The target is an HPr-rel-A system PqqD family protein from Burkholderiales. Its site combines helical surface with a loop, and places hydrophobic side chains beside a run of acidic ones.

Target sequence: MQYAFNSSRFALRGWIGHGGVVYDDADSALYEVSESAFQLLSLLKDRVNHSPDQSGQTTAQTAAHLAGLLIGETPEDTDIALVSSVLDDLRTMGVVTCRSA

The starting binder is an antibody Fv: VH: QVQLVQSGAEVKKPGSSVKVSCKASGYTFNIQTISWVRQAPGQGLEYLGYIATRVGFTNYNDKFKGRVTITADKSTSTAYMELSSLRSEDTAVYYCARLRRNDNEDDKSVWGQGTMVTVSS VL: DVVMTQSPLSLPVTLGQPASISCRSSQSLLNSKGNTSLYWFQQRPGQSPRRLIYKASNLDSGVPDRFSGSGSGTDFTLKISRVEAEDVGVYYCMQRLLTPTTFGQGTKLEIK

Heavy and light chain residues carry the prefixes H: and L:, target residues carry none, and numbering is sequential along each chain. All structures and binding changes here come from computation, not measurement. Each step is made on, and compared with, the best design so far, called the baseline.

Step 1 pairs H:p.Tyr50Phe with H:p.Ala52Tyr in CDR-H2, and is predicted to hurt binding badly. In the baseline, H:Tyr50 hydrogen-bonds to Asp79 and H:Ala52 rests against Ile71. The variant has no reliable pose. Phenylalanine lacks the bonding hydroxyl and tyrosine may crowd Ile71, but the effects cannot be separated.

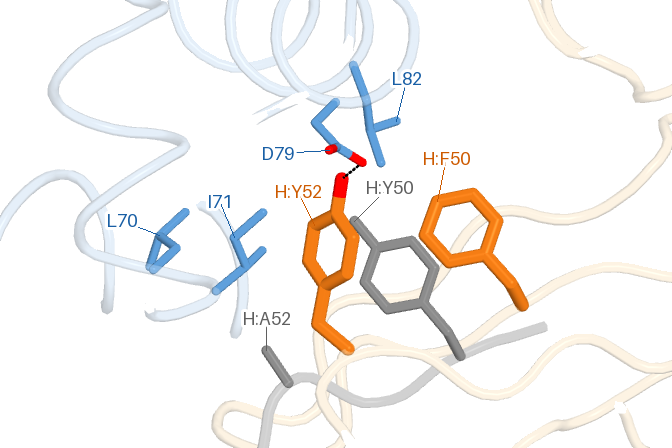
H:p.Tyr50Phe and H:p.Ala52Tyr, with old side chains gray, new ones orange, and target residues Leu70, Ile71, Asp79 and Leu82 blue. These views use one predicted model apiece and draw its polar contacts as dashes; the description keeps to bonds found in a majority of the models.

Step 2 makes H:p.Arg54Ile and H:p.Phe57Thr, also in CDR-H2, and the predicted consequence is a large loss of binding. H:Arg54 donates a hydrogen bond to the Leu69 backbone, while H:Phe57 lies against Ser36, Leu70 and Leu82. No dependable pose emerges; removing the donor, the ring or both may be responsible.

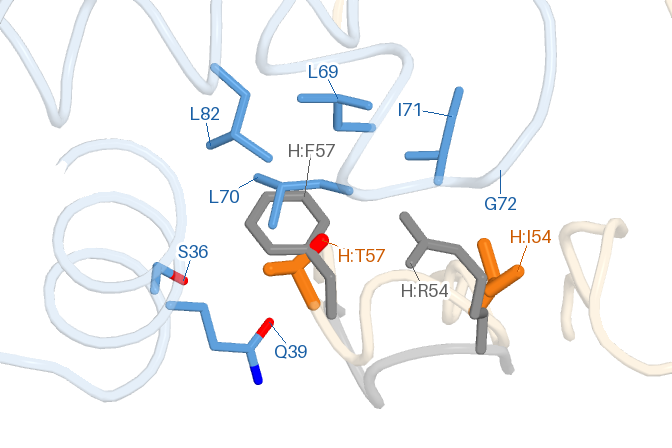
H:p.Arg54Ile and H:p.Phe57Thr laid onto the baseline pose, near Ser36, Leu69, Leu70 and Leu82.

In step 3, H:p.Asn102Ala in CDR-H3 shifts modelled binding very unfavorably. H:Asn102 only grazes Glu73, and the alanine variant cannot be placed with confidence. The amide may support the loop or a polar interaction, but so faint a contact does not explain so large a loss.

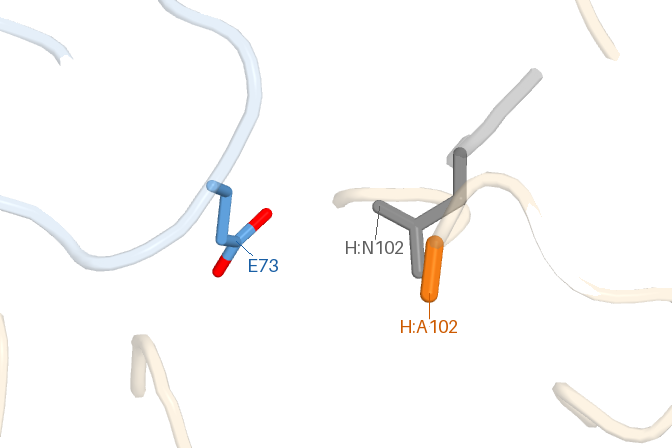
H:p.Asn102Ala beside Glu73.

Step 4 tries H:p.Ala52Leu with H:p.Arg98Lys; binding drops, per the model. H:Ala52 touches Ile71, and H:Arg98 in CDR-H3 forms a salt bridge with Glu73. The new contacts are uncertain. Leucine may be too bulky, or lysine may keep the charge without matching arginine's reach and geometry.

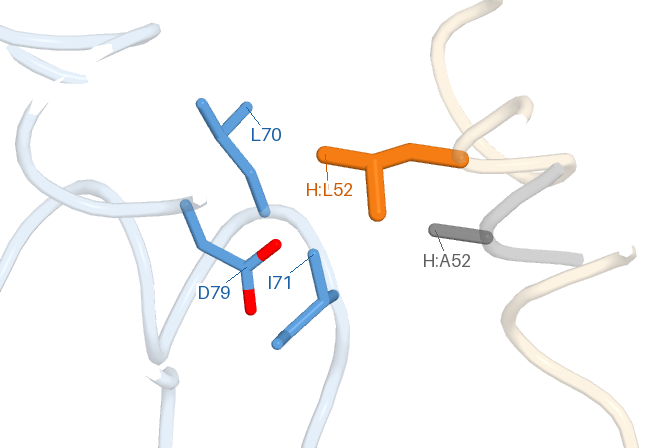
H:p.Ala52Leu with Leu70, Ile71 and Asp79.

With H:p.Tyr50Arg and L:p.Asn31His in step 5, the predicted interface is worse than the baseline's. The tyrosine that bonds to Asp79 is replaced again, along with a CDR-L1 asparagine that just brushes Asp77. Arginine could in principle pair with Asp79, but no trustworthy pose supports that, and neither mutation can be blamed alone.

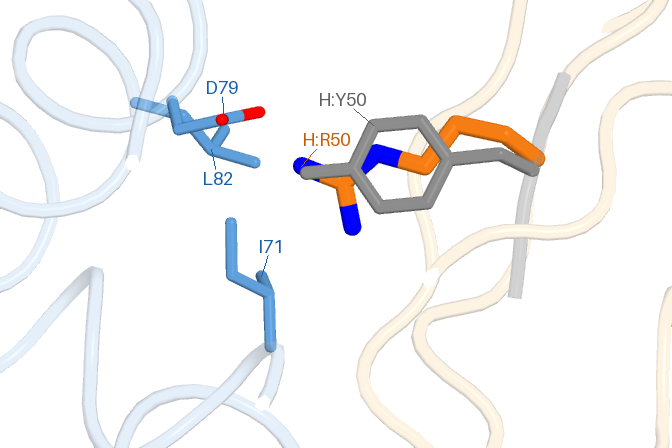
H:p.Tyr50Arg laid onto the baseline pose, near Ile71, Asp79 and Leu82.

Step 6 turns to H:p.Phe57Asn, which is predicted to hurt binding severely. A small polar amide replaces the ring covering Ser36, Leu70 and Leu82, and the pose becomes uncertain. This single mutation shows that the position matters, probably because the leucines need a broad nonpolar partner.

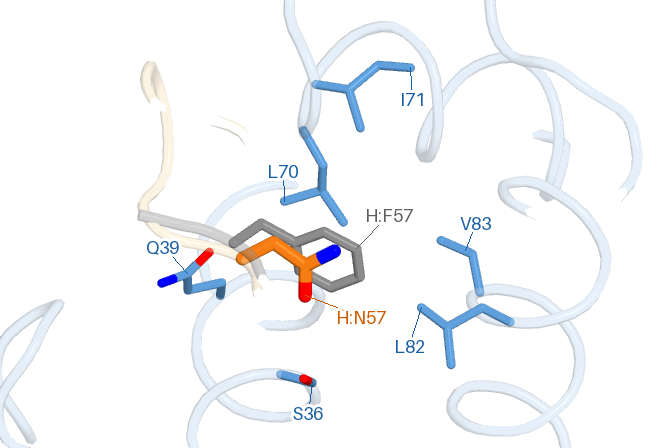
H:p.Phe57Asn laid onto the baseline pose, near Ser36, Leu70 and Leu82.

Step 7 makes L:p.Ser32Asn in CDR-L1, and the computed consequence for binding is a loss. L:Ser32 hydrogen-bonds to Asp77 through both backbone and side chain. The variant's contacts are unresolved, but the longer asparagine may be unable to reproduce that close arrangement.

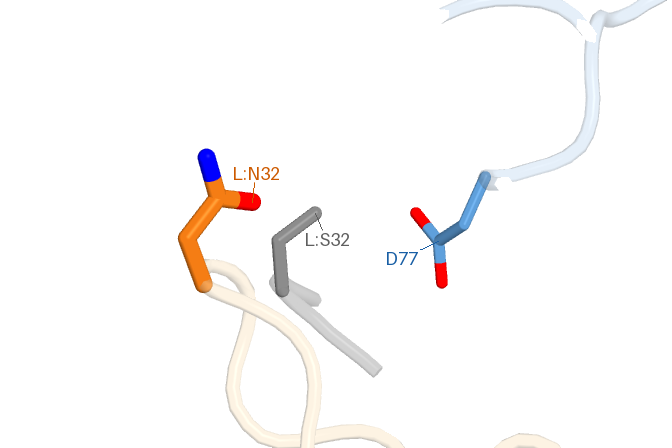
L:p.Ser32Asn beside Asp77.

In step 8, H:p.Val55Thr in CDR-H2 shifts predicted binding favorably. Valine packs against Gln39 and Leu70, with its backbone hydrogen-bonded to Gln39. Threonine gives up the Gln39 packing, keeps the rest and adds a hydrogen bond to the Leu70 backbone, while H:Phe57 gains contact with Ile71. The likely benefit is a hydroxyl that satisfies a backbone polar group with little change in shape. This variant becomes the baseline.

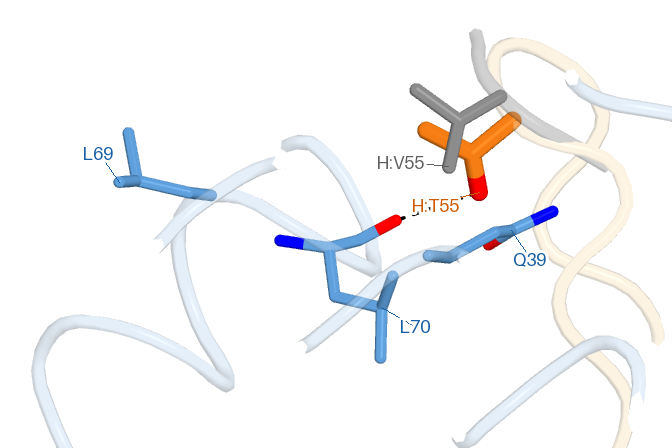
H:p.Val55Thr with Gln39, Leu69 and Leu70.

Step 9 tries L:p.Asn31Tyr; modelled binding drops. Where asparagine hardly reaches Asp77, tyrosine packs against it and Ala81. H:Arg54 also gains contact with Gly72, H:Thr55 with Ile71, and H:Arg100 bonds to the Thr74 backbone. However, H:Thr55 loses its backbone bond to Gln39, H:Phe57 leaves Ile71, and L:Leu97 leaves Asp77. The ring seems to shift the wider interface at a net cost.

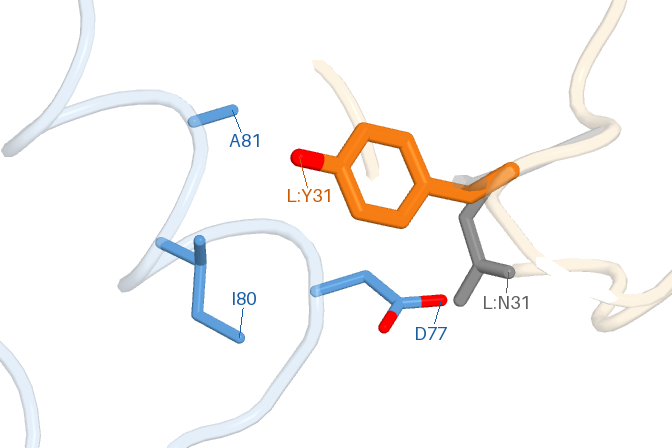
L:p.Asn31Tyr near Asp77, Ile80 and Ala81, with the old binder laid onto the new pose.

With L:p.Thr36Asn and L:p.Ser37Met in step 10, the predicted interface is better than the baseline's. Neither original CDR-L1 residue holds a consistent target contact, and nor does L:Asn36, but L:Met37 reaches Glu76. Its long, flexible side chain may cover the nonpolar part of the glutamate, although the mutations are not tested apart. Both are carried forward.

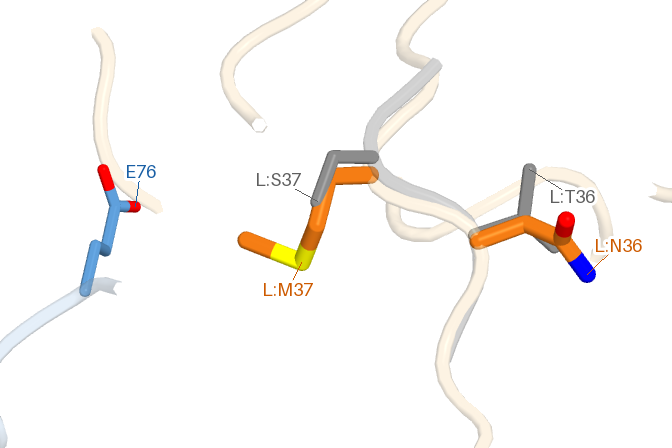
L:p.Thr36Asn and L:p.Ser37Met with Glu76.

Step 11 brings H:p.Arg54Pro, which is expected to hurt binding. The hydrogen bond to the Leu69 backbone gives way to a glancing contact with Ile71. Proline has no donor to offer and may also constrain CDR-H2 awkwardly.

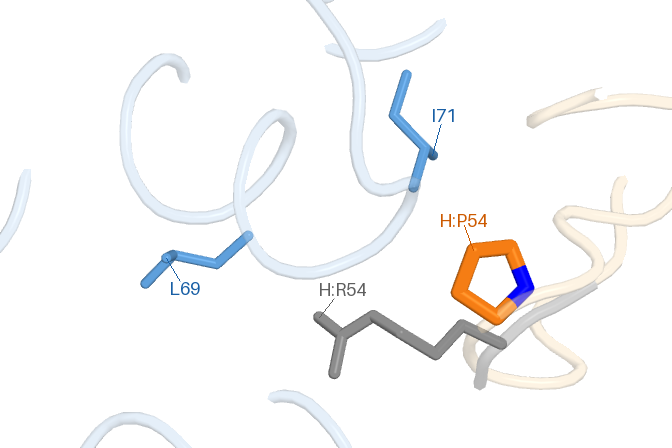
H:p.Arg54Pro with Leu69 and Ile71.

Step 12 combines H:p.Thr55Met and H:p.Arg100Tyr, and the predicted consequence is a large loss of binding. Methionine lacks the hydroxyl that bonds to the Leu70 backbone. Tyrosine cannot replace the salt bridges that H:Arg100 makes from CDR-H3 to Glu76 and Asp79. Either change could be costly, and there is no reliable pose to inspect.

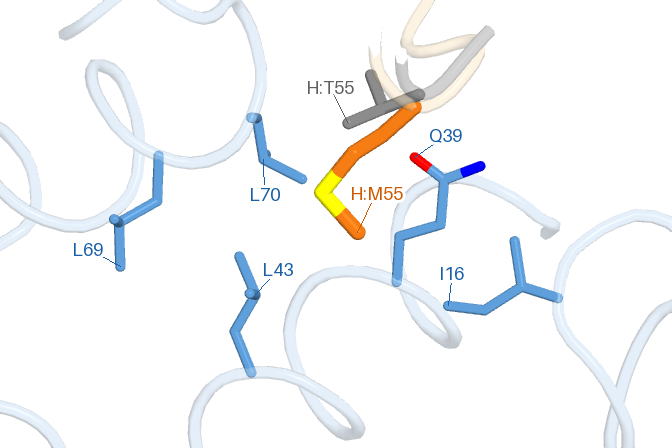
H:p.Thr55Met with Ile16, Gln39, Leu43, Leu69 and Leu70.

In step 13, H:p.Phe57Tyr and L:p.Asn31Asp shift computed binding very unfavorably. The new contacts cannot be assigned. Tyrosine may push a hydroxyl into the hydrophobic contact with Leu70 and Leu82, while aspartate may repel Asp77, which the neutral asparagine merely skims.

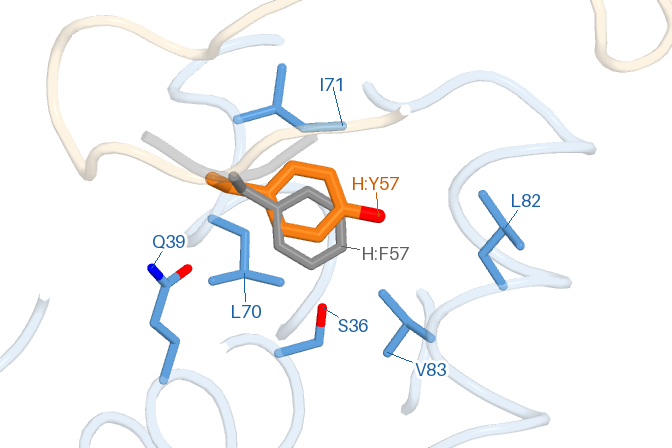
H:p.Phe57Tyr near Ser36, Leu70, Ile71 and Leu82.

Step 14 tries H:p.Asn59Tyr in CDR-H2; binding falls, per the model. Old and new side chains both sit against Leu82. Elsewhere, H:Arg54 gains packing with Gly72 and H:Phe57 with Gln39, but H:Arg54 loses its bond to the Leu69 backbone. H:Asn102 also loses a hydrogen bond to Glu73 that the baseline has by now acquired. The extra packing apparently does not repay these polar losses.

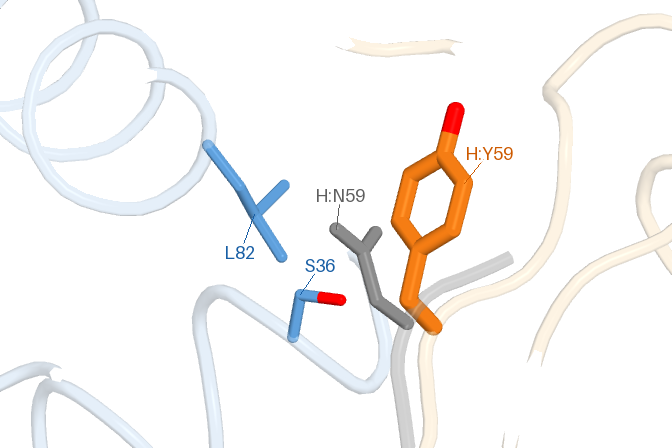
H:p.Asn59Tyr near Ser36 and Leu82, with the old binder laid onto the new pose.

With H:p.Arg54Trp and H:p.Arg100Lys in step 15, the predicted interface is far worse than the baseline's. The arginines that engage the Leu69 backbone, Glu76 and Asp79 are gone, and no convincing pose remains. Tryptophan may fit poorly, or lysine may fail to span the carboxylates as a guanidinium group can.

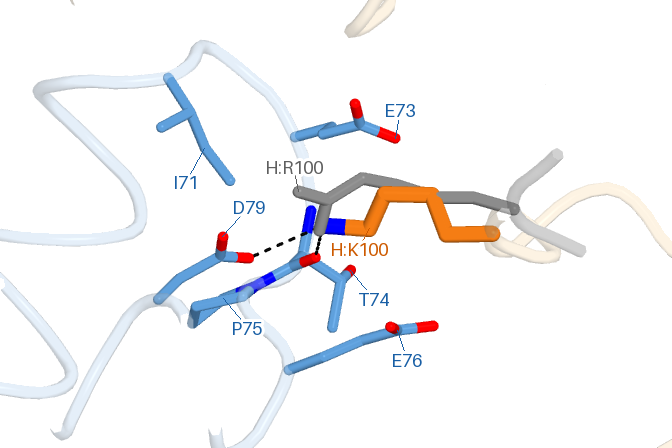
H:p.Arg100Lys near Glu73, Thr74, Glu76 and Asp79.

Step 16 concerns L:p.Leu97Ala in CDR-L3, which is predicted to help binding. Leucine presses against Asp77, whereas alanine only brushes Thr78. L:Ser32 recovers its backbone and side-chain hydrogen bonds to Asp77, present at the start but since lost. Trimming the leucine plausibly lets the aspartate settle against its polar partner. The mutation joins the baseline.

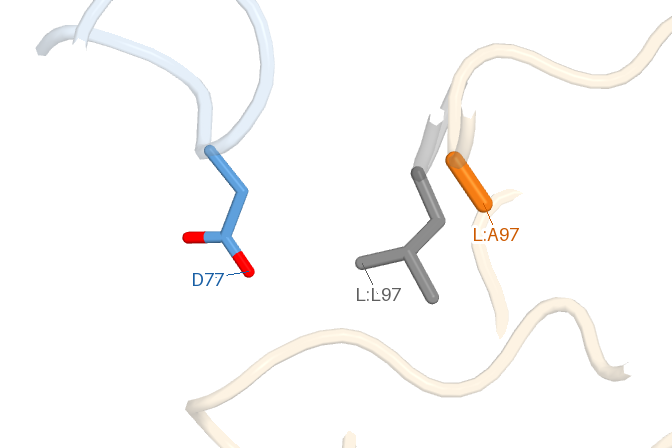
L:p.Leu97Ala beside Asp77.

Step 17 makes L:p.Thr99Trp in CDR-L3, with essentially no difference in predicted binding. Threonine and tryptophan both pack against Thr78, and the larger ring finds no new partner. The baseline keeps threonine.

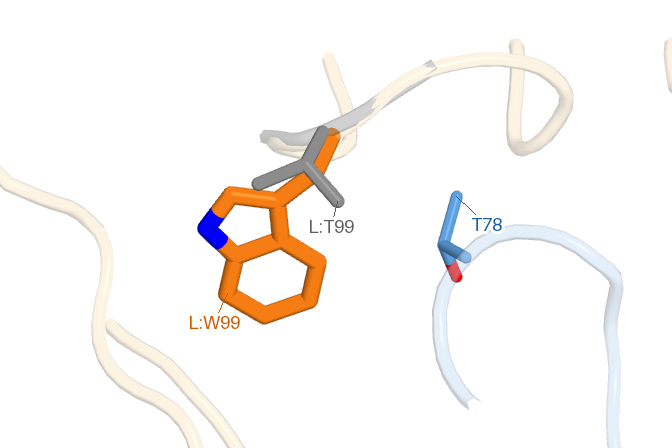
L:p.Thr99Trp beside Thr78.

The best design overall is that of step 16, carrying H:p.Val55Thr, L:p.Thr36Asn, L:p.Ser37Met and L:p.Leu97Ala. It is predicted to bind far better than the starting Fv, and its interface is modelled with confidence.

Final sequence: VH: QVQLVQSGAEVKKPGSSVKVSCKASGYTFNIQTISWVRQAPGQGLEYLGYIATRTGFTNYNDKFKGRVTITADKSTSTAYMELSSLRSEDTAVYYCARLRRNDNEDDKSVWGQGTMVTVSS VL: DVVMTQSPLSLPVTLGQPASISCRSSQSLLNSKGNNMLYWFQQRPGQSPRRLIYKASNLDSGVPDRFSGSGSGTDFTLKISRVEAEDVGVYYCMQRALTPTTFGQGTKLEIK

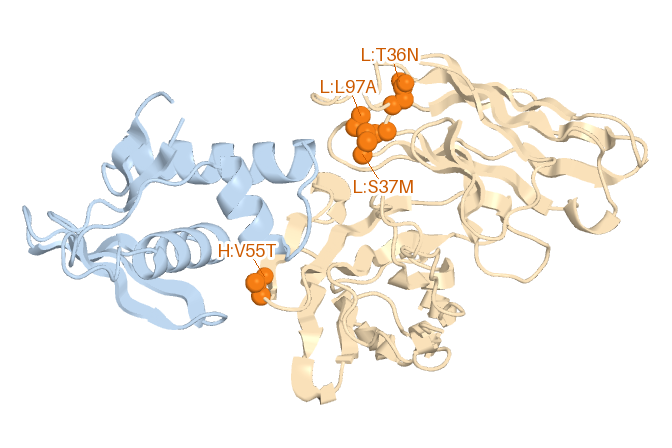
The final complex, with the target pale blue, the binder pale orange and side chains that differ from the start as orange spheres.

Against the target's acidic stretch, the predictions favor arginines backed by hydrogen-bond donors. Glu73 pairs with H:Arg98, H:Thr33 and H:Asn102; Glu76 with H:Arg100 and L:Arg96; and Asp79 with H:Arg100 and H:Tyr50. Of these, only H:Asn102 is tested alone, so the others rest on contacts or paired mutations. Asp77 is best served by small residues, serine at L:32 and alanine at L:97. Methionine at L:37, introduced with L:Asn36, adds packing against Glu76.

On the hydrophobic patch of Leu70, Ile71 and Leu82, the predictions favor phenylalanine at H:57, threonine at H:55 to bond with the target backbone and, less certainly, alanine at H:52. They argue against proline at H:54, although H:Arg54 is not among the final design's main contacts. They also disfavor polar replacements at H:57 and tyrosine at L:31 or H:59, and give no support for swapping the CDR-H3 arginines for lysine. Added bulk is tolerated at L:99, but where new packing comes at the expense of existing hydrogen bonds, predicted binding falls.